# Mutating a minibinder against a bacterial STAS domain-containing protein

The target was a bacterial STAS domain-containing protein.

Target sequence: MQPGRILVAGQDGAFVIKLVGDVRLTLCTTLDEFFDEMFSVEGFASVVVDLSDAINVDSTTLGLLAKLAIKAKEKFQFVPLILSTNPDITRVLQSMGFDRVFRIRQEPLLNDEDLGELPVLDASEEGVRERVLEAHRTLMGLSESNHAKFRELVSLLEGQCF

Starting binder: NREKRKKILKKAKKLFEKLVKEIDEDDDDDETFQEVRMMFYALADFLGVPVDVENDEELLEEIKSLIKKIEEALK

Folding the sequences together gives this model.
Amino acid sequence: MQPGRILVAGQDGAFVIKLVGDVRLTLCTTLDEFFDEMFSVEGFASVVVDLSDAINVDSTTLGLLAKLAIKAKEKFQFVPLILSTNPDITRVLQSMGFDRVFRIRQEPLLNDEDLGELPVLDASEEGVRERVLEAHRTLMGLSESNHAKFRELVSLLEGQCF
Amino acid sequence: NREKRKKILKKAKKLFEKLVKEIDEDDDDDETFQEVRMMFYALADFLGVPVDVENDEELLEEIKSLIKKIEEALK
């Protein structure tokens, strides 16, 4: 399976983030650092997350996306958009409560010509573990069903971080 | 350090066994398979044993294989 890639574009406070291929742990630092860049942009007002070319998205990546959506609503007063054309991925997003924090559409991105690829960032083992833990705590907090799904995984991760 | 790794591996084994049980209990539910896959990949990557699974039959086999590898490491 080919390694995953993250493609982005941004102008006038509007951003697009496209996940391509196998998006897992090796990209979690890259993705989370780009979120921090977006949060610092004056006029940040919209973001579209396109999952249509993702072959695989793990629960760490989903947790990071949930973290993005919560901050977008709470600090920037908008609800971000997910584009997801794979019905299996769309059903999991809905079952995990993503429709509470994202608008979800089953259509492709209309204009992806100006996207630039983010570099894969290195991070310490401790930094990665903390990011993974936070992502799963965020997923766990989205619903009571998610709390039950992720509580044992989070307990394992907490044993590593403390 | 050795004791921490052993505790982690024991907890990971129990979690993988739970994932196997969830597939067995809901074996025709595509949503269950996708959720287990997403959690399995995150957990396997966290443990430093990345895996690549192409279909649902391989998912269960790979989880069981990792359980056996953990059991060997705990001996």

All structures and binding outcomes here were predicted by computation, and none came from an assay.

## The helices facing target Leu156 and Asp58

Step 1 mutated binder phenylalanine 46 to glutamine. The ring, on helix 2, had rested against target Arg129, Leu156, Leu157 and Gln160. The model expected binding to fall. Gln46 touched target Val132 and Leu157 and made a backbone hydrogen bond to Gln160, but a flexible amide probably covered this largely nonpolar patch less well.

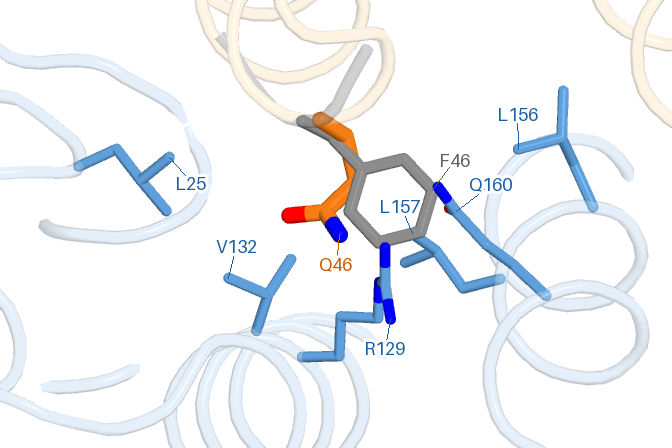
Phenylalanine 46 to glutamine, with the old side chain gray, the new one orange and target residues, including Arg129, Leu156 and Leu157, blue. Only one of the repeated predictions is pictured each time, with dashes for its possible hydrogen bonds; the text goes by what most predictions agree on, which may be fewer bonds.

Step 2 combined arginine 37 to methionine with methionine 38 to glutamine. Binder Arg37 had grazed target Asn56, while Met38 had contacted target Asp58, Leu62 and Val92 and shared a backbone hydrogen bond with Ser59. The binder was predicted to hold on far more loosely than the working design, still the starting sequence. It could not be placed reliably on the target. Burying a polar group at position 38 may have hurt, but neither mutation was tested alone.

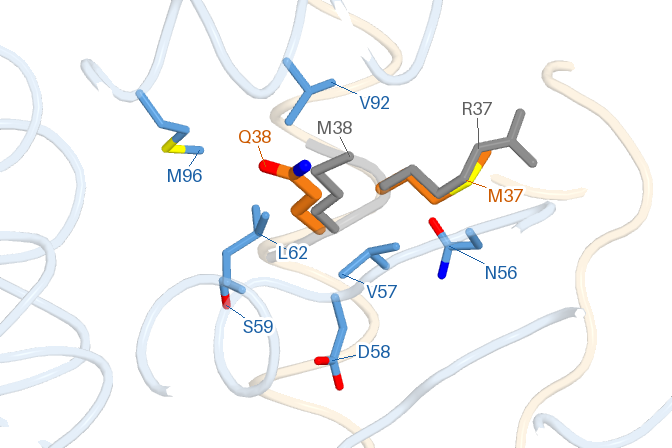
Arginine 37 to methionine and methionine 38 to glutamine, with target Asn56, Asp58, Leu62 and Val92.

Step 3 changed phenylalanine 46 to valine, removing the ring from the patch around target Leu156. Predicted binding deteriorated. Val46 reached target Leu153, Leu156 and Leu157 but not Arg129, suggesting that a short side chain was insufficient even when hydrophobic.

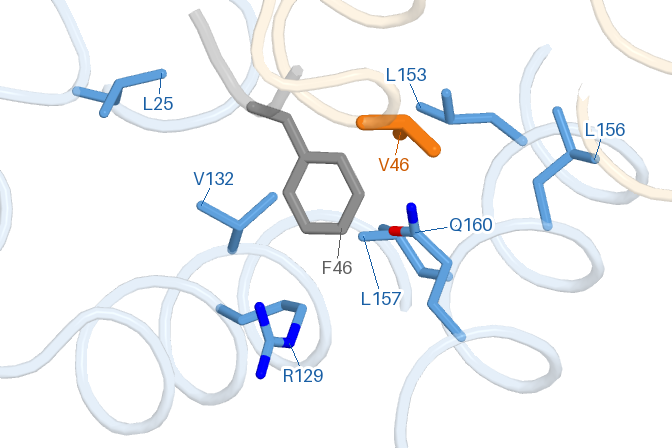
Phenylalanine 46 to valine, with target Arg129, Leu153, Leu156 and Leu157.

Step 4 mutated leucine 15 to methionine on helix 1, where the leucine had touched target Leu153. Predicted affinity was lost. Met15 spread across target Glu152, Leu153 and Leu156, yet hydrogen bonds from binder Glu31 to target Ser95 and from binder Met38 to target Ser59 disappeared. The longer side chain may have shifted how helix 2 sat.

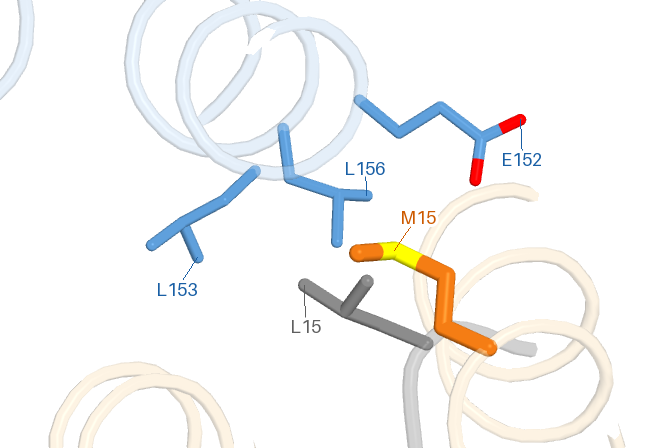
Leucine 15 to methionine, with target Glu152, Leu153 and Leu156.

Step 5 changed phenylalanine 46 to serine, at the contact with target Arg129, Leu156, Leu157 and Gln160. Binding was expected to fall. Ser46 made only a backbone hydrogen bond to target Gln160, and was probably too small and polar to cover the leucines.

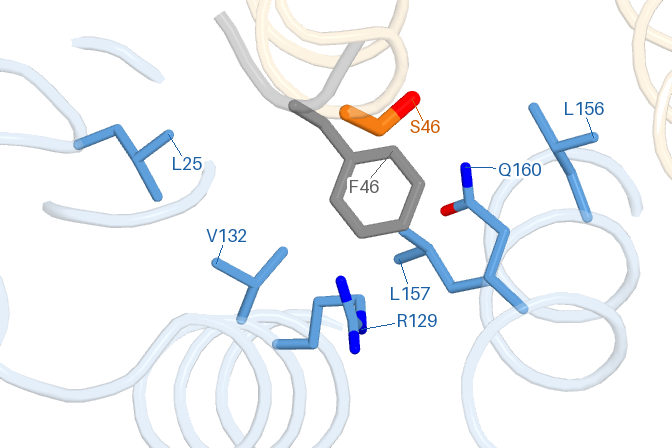
Phenylalanine 46 to serine, with target Arg129, Leu156, Leu157 and Gln160.

## The later turns of helix 2

Step 6 mutated tyrosine 41 to glycine, removing a ring that had lain against target Arg24 and Asn56. The modelled binder held on more loosely than the working design. Gly41 offered just a backbone hydrogen bond to target Arg24. Both the missing side chain and glycine's tendency to destabilize helices could have contributed.

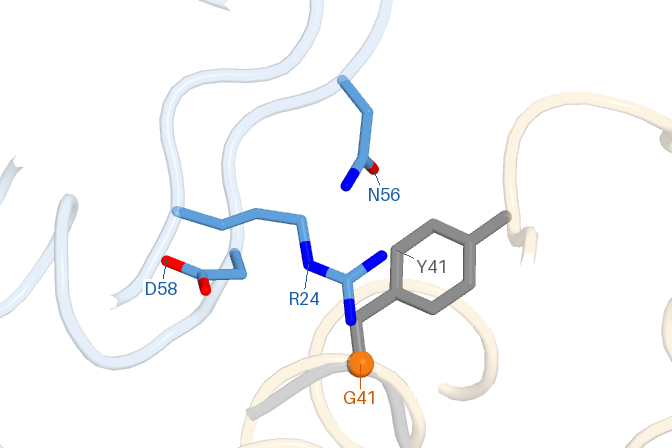
Tyrosine 41 to glycine, with target Arg24, Asn56 and Asp58.

Step 7 changed the same tyrosine 41 to leucine, beside target Arg24 and Asn56. Predicted binding improved, and this became the working design. Leu41 kept both contacts, and new ones appeared elsewhere, including binder Lys4 with target Gln160 and binder Met38 with target Met96. Leucine favors helices and may have covered the site with less crowding than tyrosine.

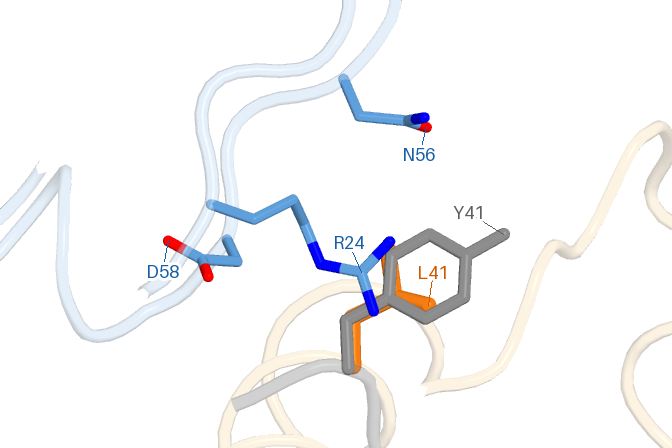
Tyrosine 41 to leucine, with target Arg24, Asn56 and Asp58.

Step 8 mutated phenylalanine 46 to tyrosine. In the new working design, the ring had touched target Arg129, Val132, Leu156 and Leu157. Computed affinity was neither gained nor lost, so Phe46 stayed. Tyr46 kept those contacts and added target Gln160. The aromatic ring seemed to be what mattered, with the hydroxyl merely tolerated.

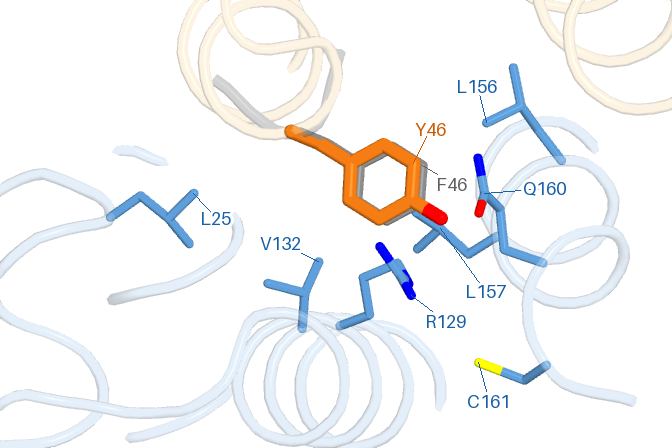
Phenylalanine 46 to tyrosine, with target Arg129, Val132, Leu156, Leu157 and Gln160.

## Around target Val92

Step 9 changed glutamine 34 to valine, early in helix 2, where the glutamine had met target Asp88 and Val92. The model expected binding to rise, and the mutation was carried forward. Val34 sat against target Ile89 and Val92, while binder Glu31 reached target Arg91 and binder Lys11 hydrogen-bonded to target Ser155. A compact side chain may have fitted this surface more easily than a long amide.

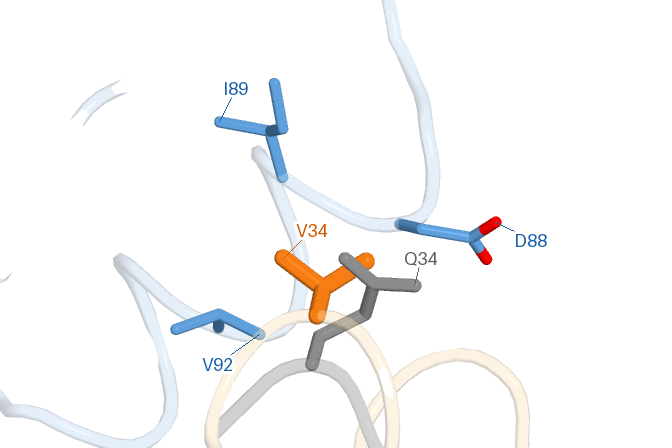
Glutamine 34 to valine, with target Asp88, Ile89 and Val92.

Step 10 mutated the new valine 34 to serine, at its contact with target Ile89 and Val92. The binder was predicted to hold on about as tightly as the working design, which kept Val34. Ser34 only brushed the target, although binder Glu35 regained a hydrogen bond to target Ser95. The preceding gain may therefore have owed more to removing glutamine than to adding a hydrophobic contact.

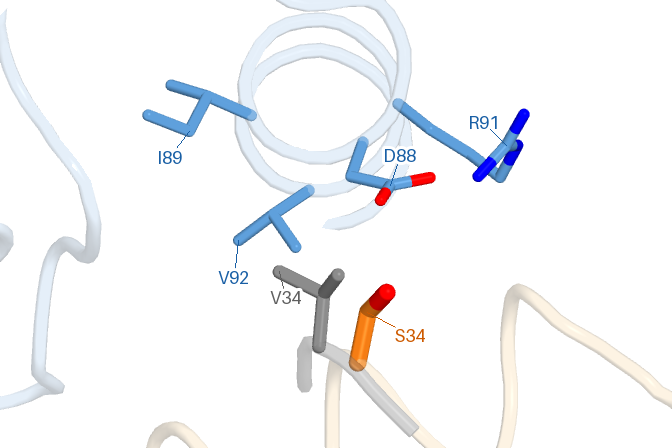
Valine 34 to serine, with target Asp88, Ile89, Arg91 and Val92.

Step 11 paired isoleucine 8 to lysine with glutamate 35 to serine. On helix 1, Ile8 had touched target Leu156, Gln160 and Cys161. On helix 2, Glu35 had lain against target Val92 and Met96 and formed a salt bridge with Lys149. Predicted binding deteriorated sharply. Lys8 no longer reached target Cys161, and Ser35 touched only target Val92. Losing the salt bridge was a plausible cause, but so was placing a charge beside target Leu156, and the two could not be separated.

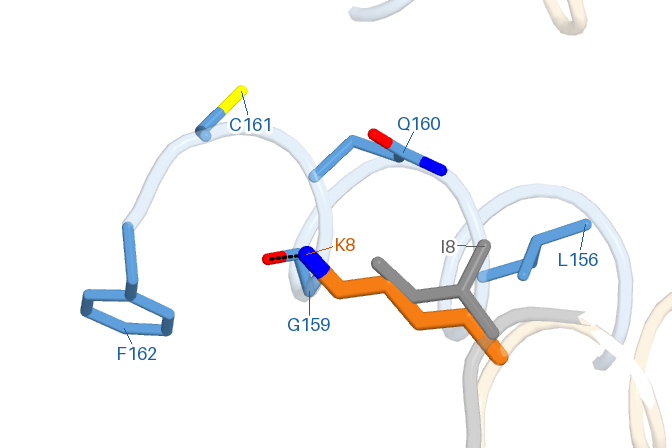
Isoleucine 8 to lysine, with target Leu156, Gln160 and Cys161.

## Helix 2, from target Arg24 to Lys149

Step 12 changed aspartate 45 to threonine. The aspartate had formed a salt bridge with target Arg24 and touched Leu25, while lying near the like-charged Asp58. A great deal of predicted affinity was lost. Thr45 retained only the contact with target Leu25. Pairing with the arginine apparently outweighed any repulsion between the two acids.

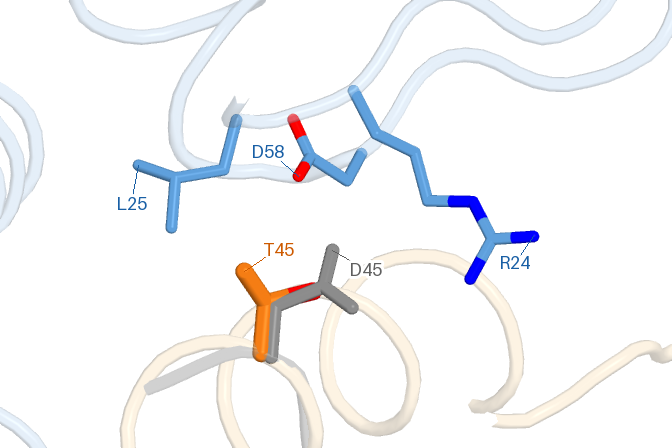
Aspartate 45 to threonine, with target Arg24, Leu25 and Asp58.

Step 13 combined methionine 38 to alanine with aspartate 52 to glutamate. Binder Met38 had contacted target Asp58, Leu62, Ile89 and Val92 and bonded to the Ser59 backbone. Asp52, in a binder loop, had sat near the negative charge of target Asp22. Binding was expected to rise, and both mutations entered the working design. Ala38 nestled against target Asp58 and Ser59, with added backbone hydrogen bonding to the serine. Glu52 touched target Met1, and binder Asp30 gained a salt bridge with target Arg91. A closer approach of the helix, reduced repulsion at the loop, or both could have explained the gain.

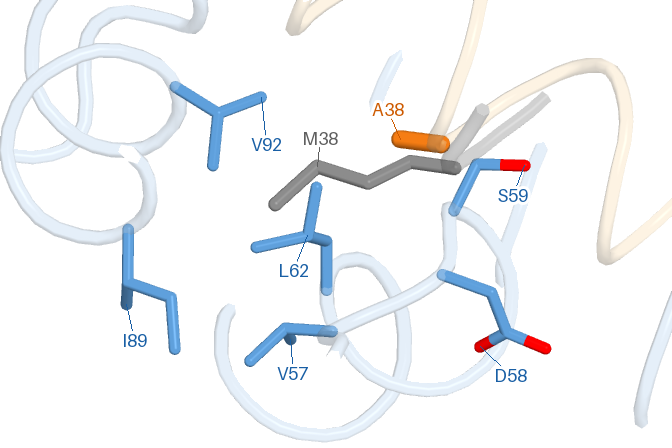
Methionine 38 to alanine, with target Asp58, Ser59, Leu62 and Val92.

Step 14 mutated glutamate 35 to aspartate. The glutamate had hydrogen-bonded to target Ser95, touched Met96 and paired with Lys149. The modelled binder held on about as tightly as before, and Glu35 was retained. Asp35 preserved each of those interactions, suggesting that the carboxylate mattered more than the length of the side chain.

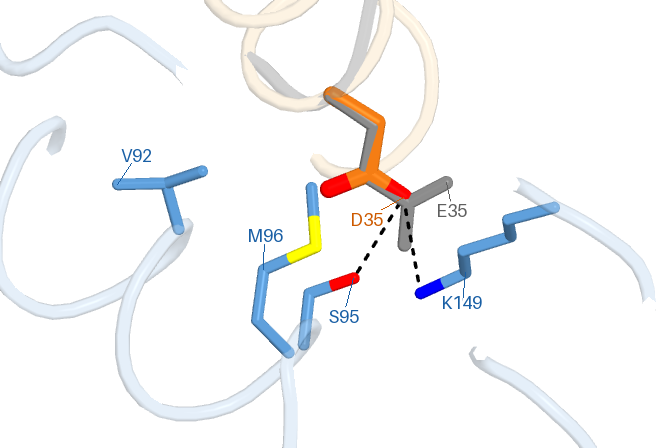
Glutamate 35 to aspartate, with target Ser95, Met96 and Lys149.

Step 15 changed alanine 38 to leucine, where the alanine had sat against target Asp58 and Ser59 with backbone hydrogen bonds to the latter. Predicted binding deteriorated greatly. Leu38 touched target Asp58, Leu62 and Met96 but lost the bonds to Ser59, and binder Leu15 parted from target Leu153. The branched side chain probably wedged the helix away from the target loop, whereas the earlier, more flexible methionine had still allowed a backbone bond.

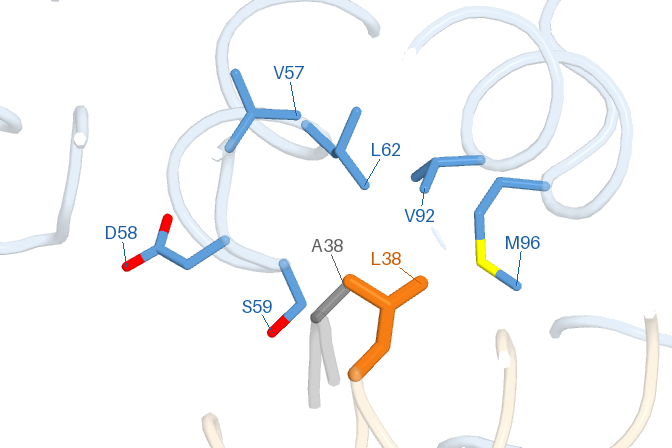
Alanine 38 to leucine, with target Asp58, Ser59, Leu62 and Met96.

## Helix 3 and the flanks of the site

Step 16 mutated binder aspartate 56 to leucine, at a helix 3 position with no lasting target contact. Predicted affinity was neither gained nor lost, and the mutation was set aside. Leu56 likewise found no steady partner. Some contacts shifted elsewhere, but the position probably lay too far from the target to matter much.

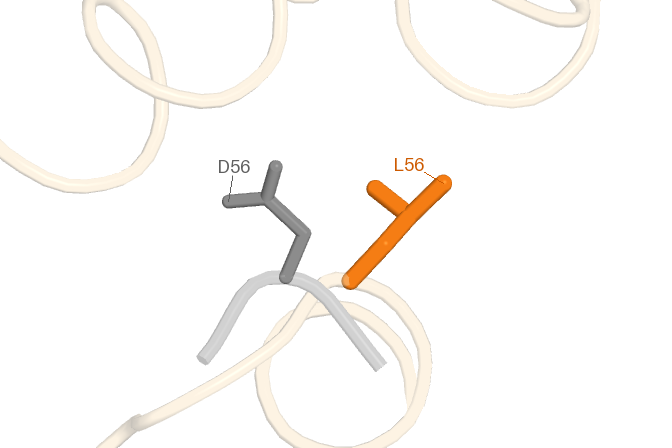
Binder aspartate 56 to leucine, with no target residue near enough to draw.

Step 17 paired aspartate 30 to leucine with leucine 41 to glutamate. Binder Asp30 had formed the salt bridge with target Arg91, and Leu41 had leaned on target Arg24 and Asn56. The model expected binding to fall steeply. No dependable arrangement of the complex emerged, so new contacts could not explain the result. Removing the salt bridge and adding an acid near target Asp58 were both possible causes.

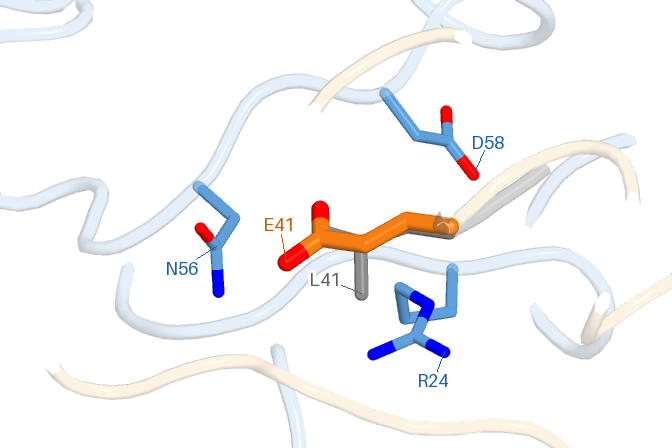
Leucine 41 to glutamate, overlaid on the earlier design's pose, with target Arg24, Asn56 and Asp58.

Step 18 repeated phenylalanine 46 to tyrosine, where the ring by then touched target Arg129, Val132, Leu156, Leu157 and Gln160. The binder was predicted to hold on about as tightly as the working design, and Phe46 remained. Tyr46 kept target Arg129, Leu156 and Leu157, again suggesting that either aromatic ring could serve.

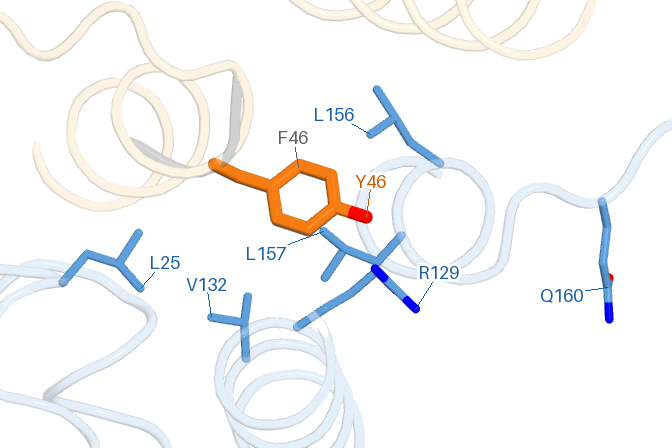
Phenylalanine 46 to tyrosine, with target Arg129, Val132, Leu156 and Leu157.

## The whole interface

The best design carried tyrosine 41 to leucine, glutamine 34 to valine, methionine 38 to alanine and aspartate 52 to glutamate. It was predicted to bind far better than the start, with a confidently modelled interface.

Final binder: NREKRKKILKKAKKLFEKLVKEIDEDDDDDETFVEVRAMFLALADFLGVPVEVENDEELLEEIKSLIKKIEEALK

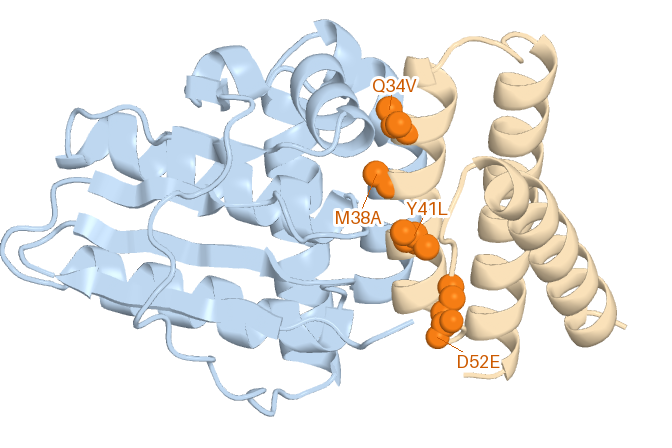
The final complex, with the target pale blue, the binder pale orange and the side chains that differ from the start as orange spheres.

The predictions favored an interface carried by binder helix 2, with side-chain size matched to each site. Position 46 did best with an aromatic ring over target Leu156 and Leu157, and position 41 with leucine against target Arg24 and Asn56. Alanine suited position 38, where the backbone approached target Ser59, and a compact valine or serine suited position 34. On helix 1, leucine was preferred to methionine at position 15.

They also favored binder acids facing the target's basic residues, most clearly Asp45 opposite target Arg24. Either acid served at position 35 opposite target Lys149, and Asp30 paired with target Arg91, although those two charges were removed only alongside other mutations. The single changes to avoid, by these predictions, were losing the ring at 46, losing the charge at 45, and placing glycine at 41 or a bulky, branched leucine at 38.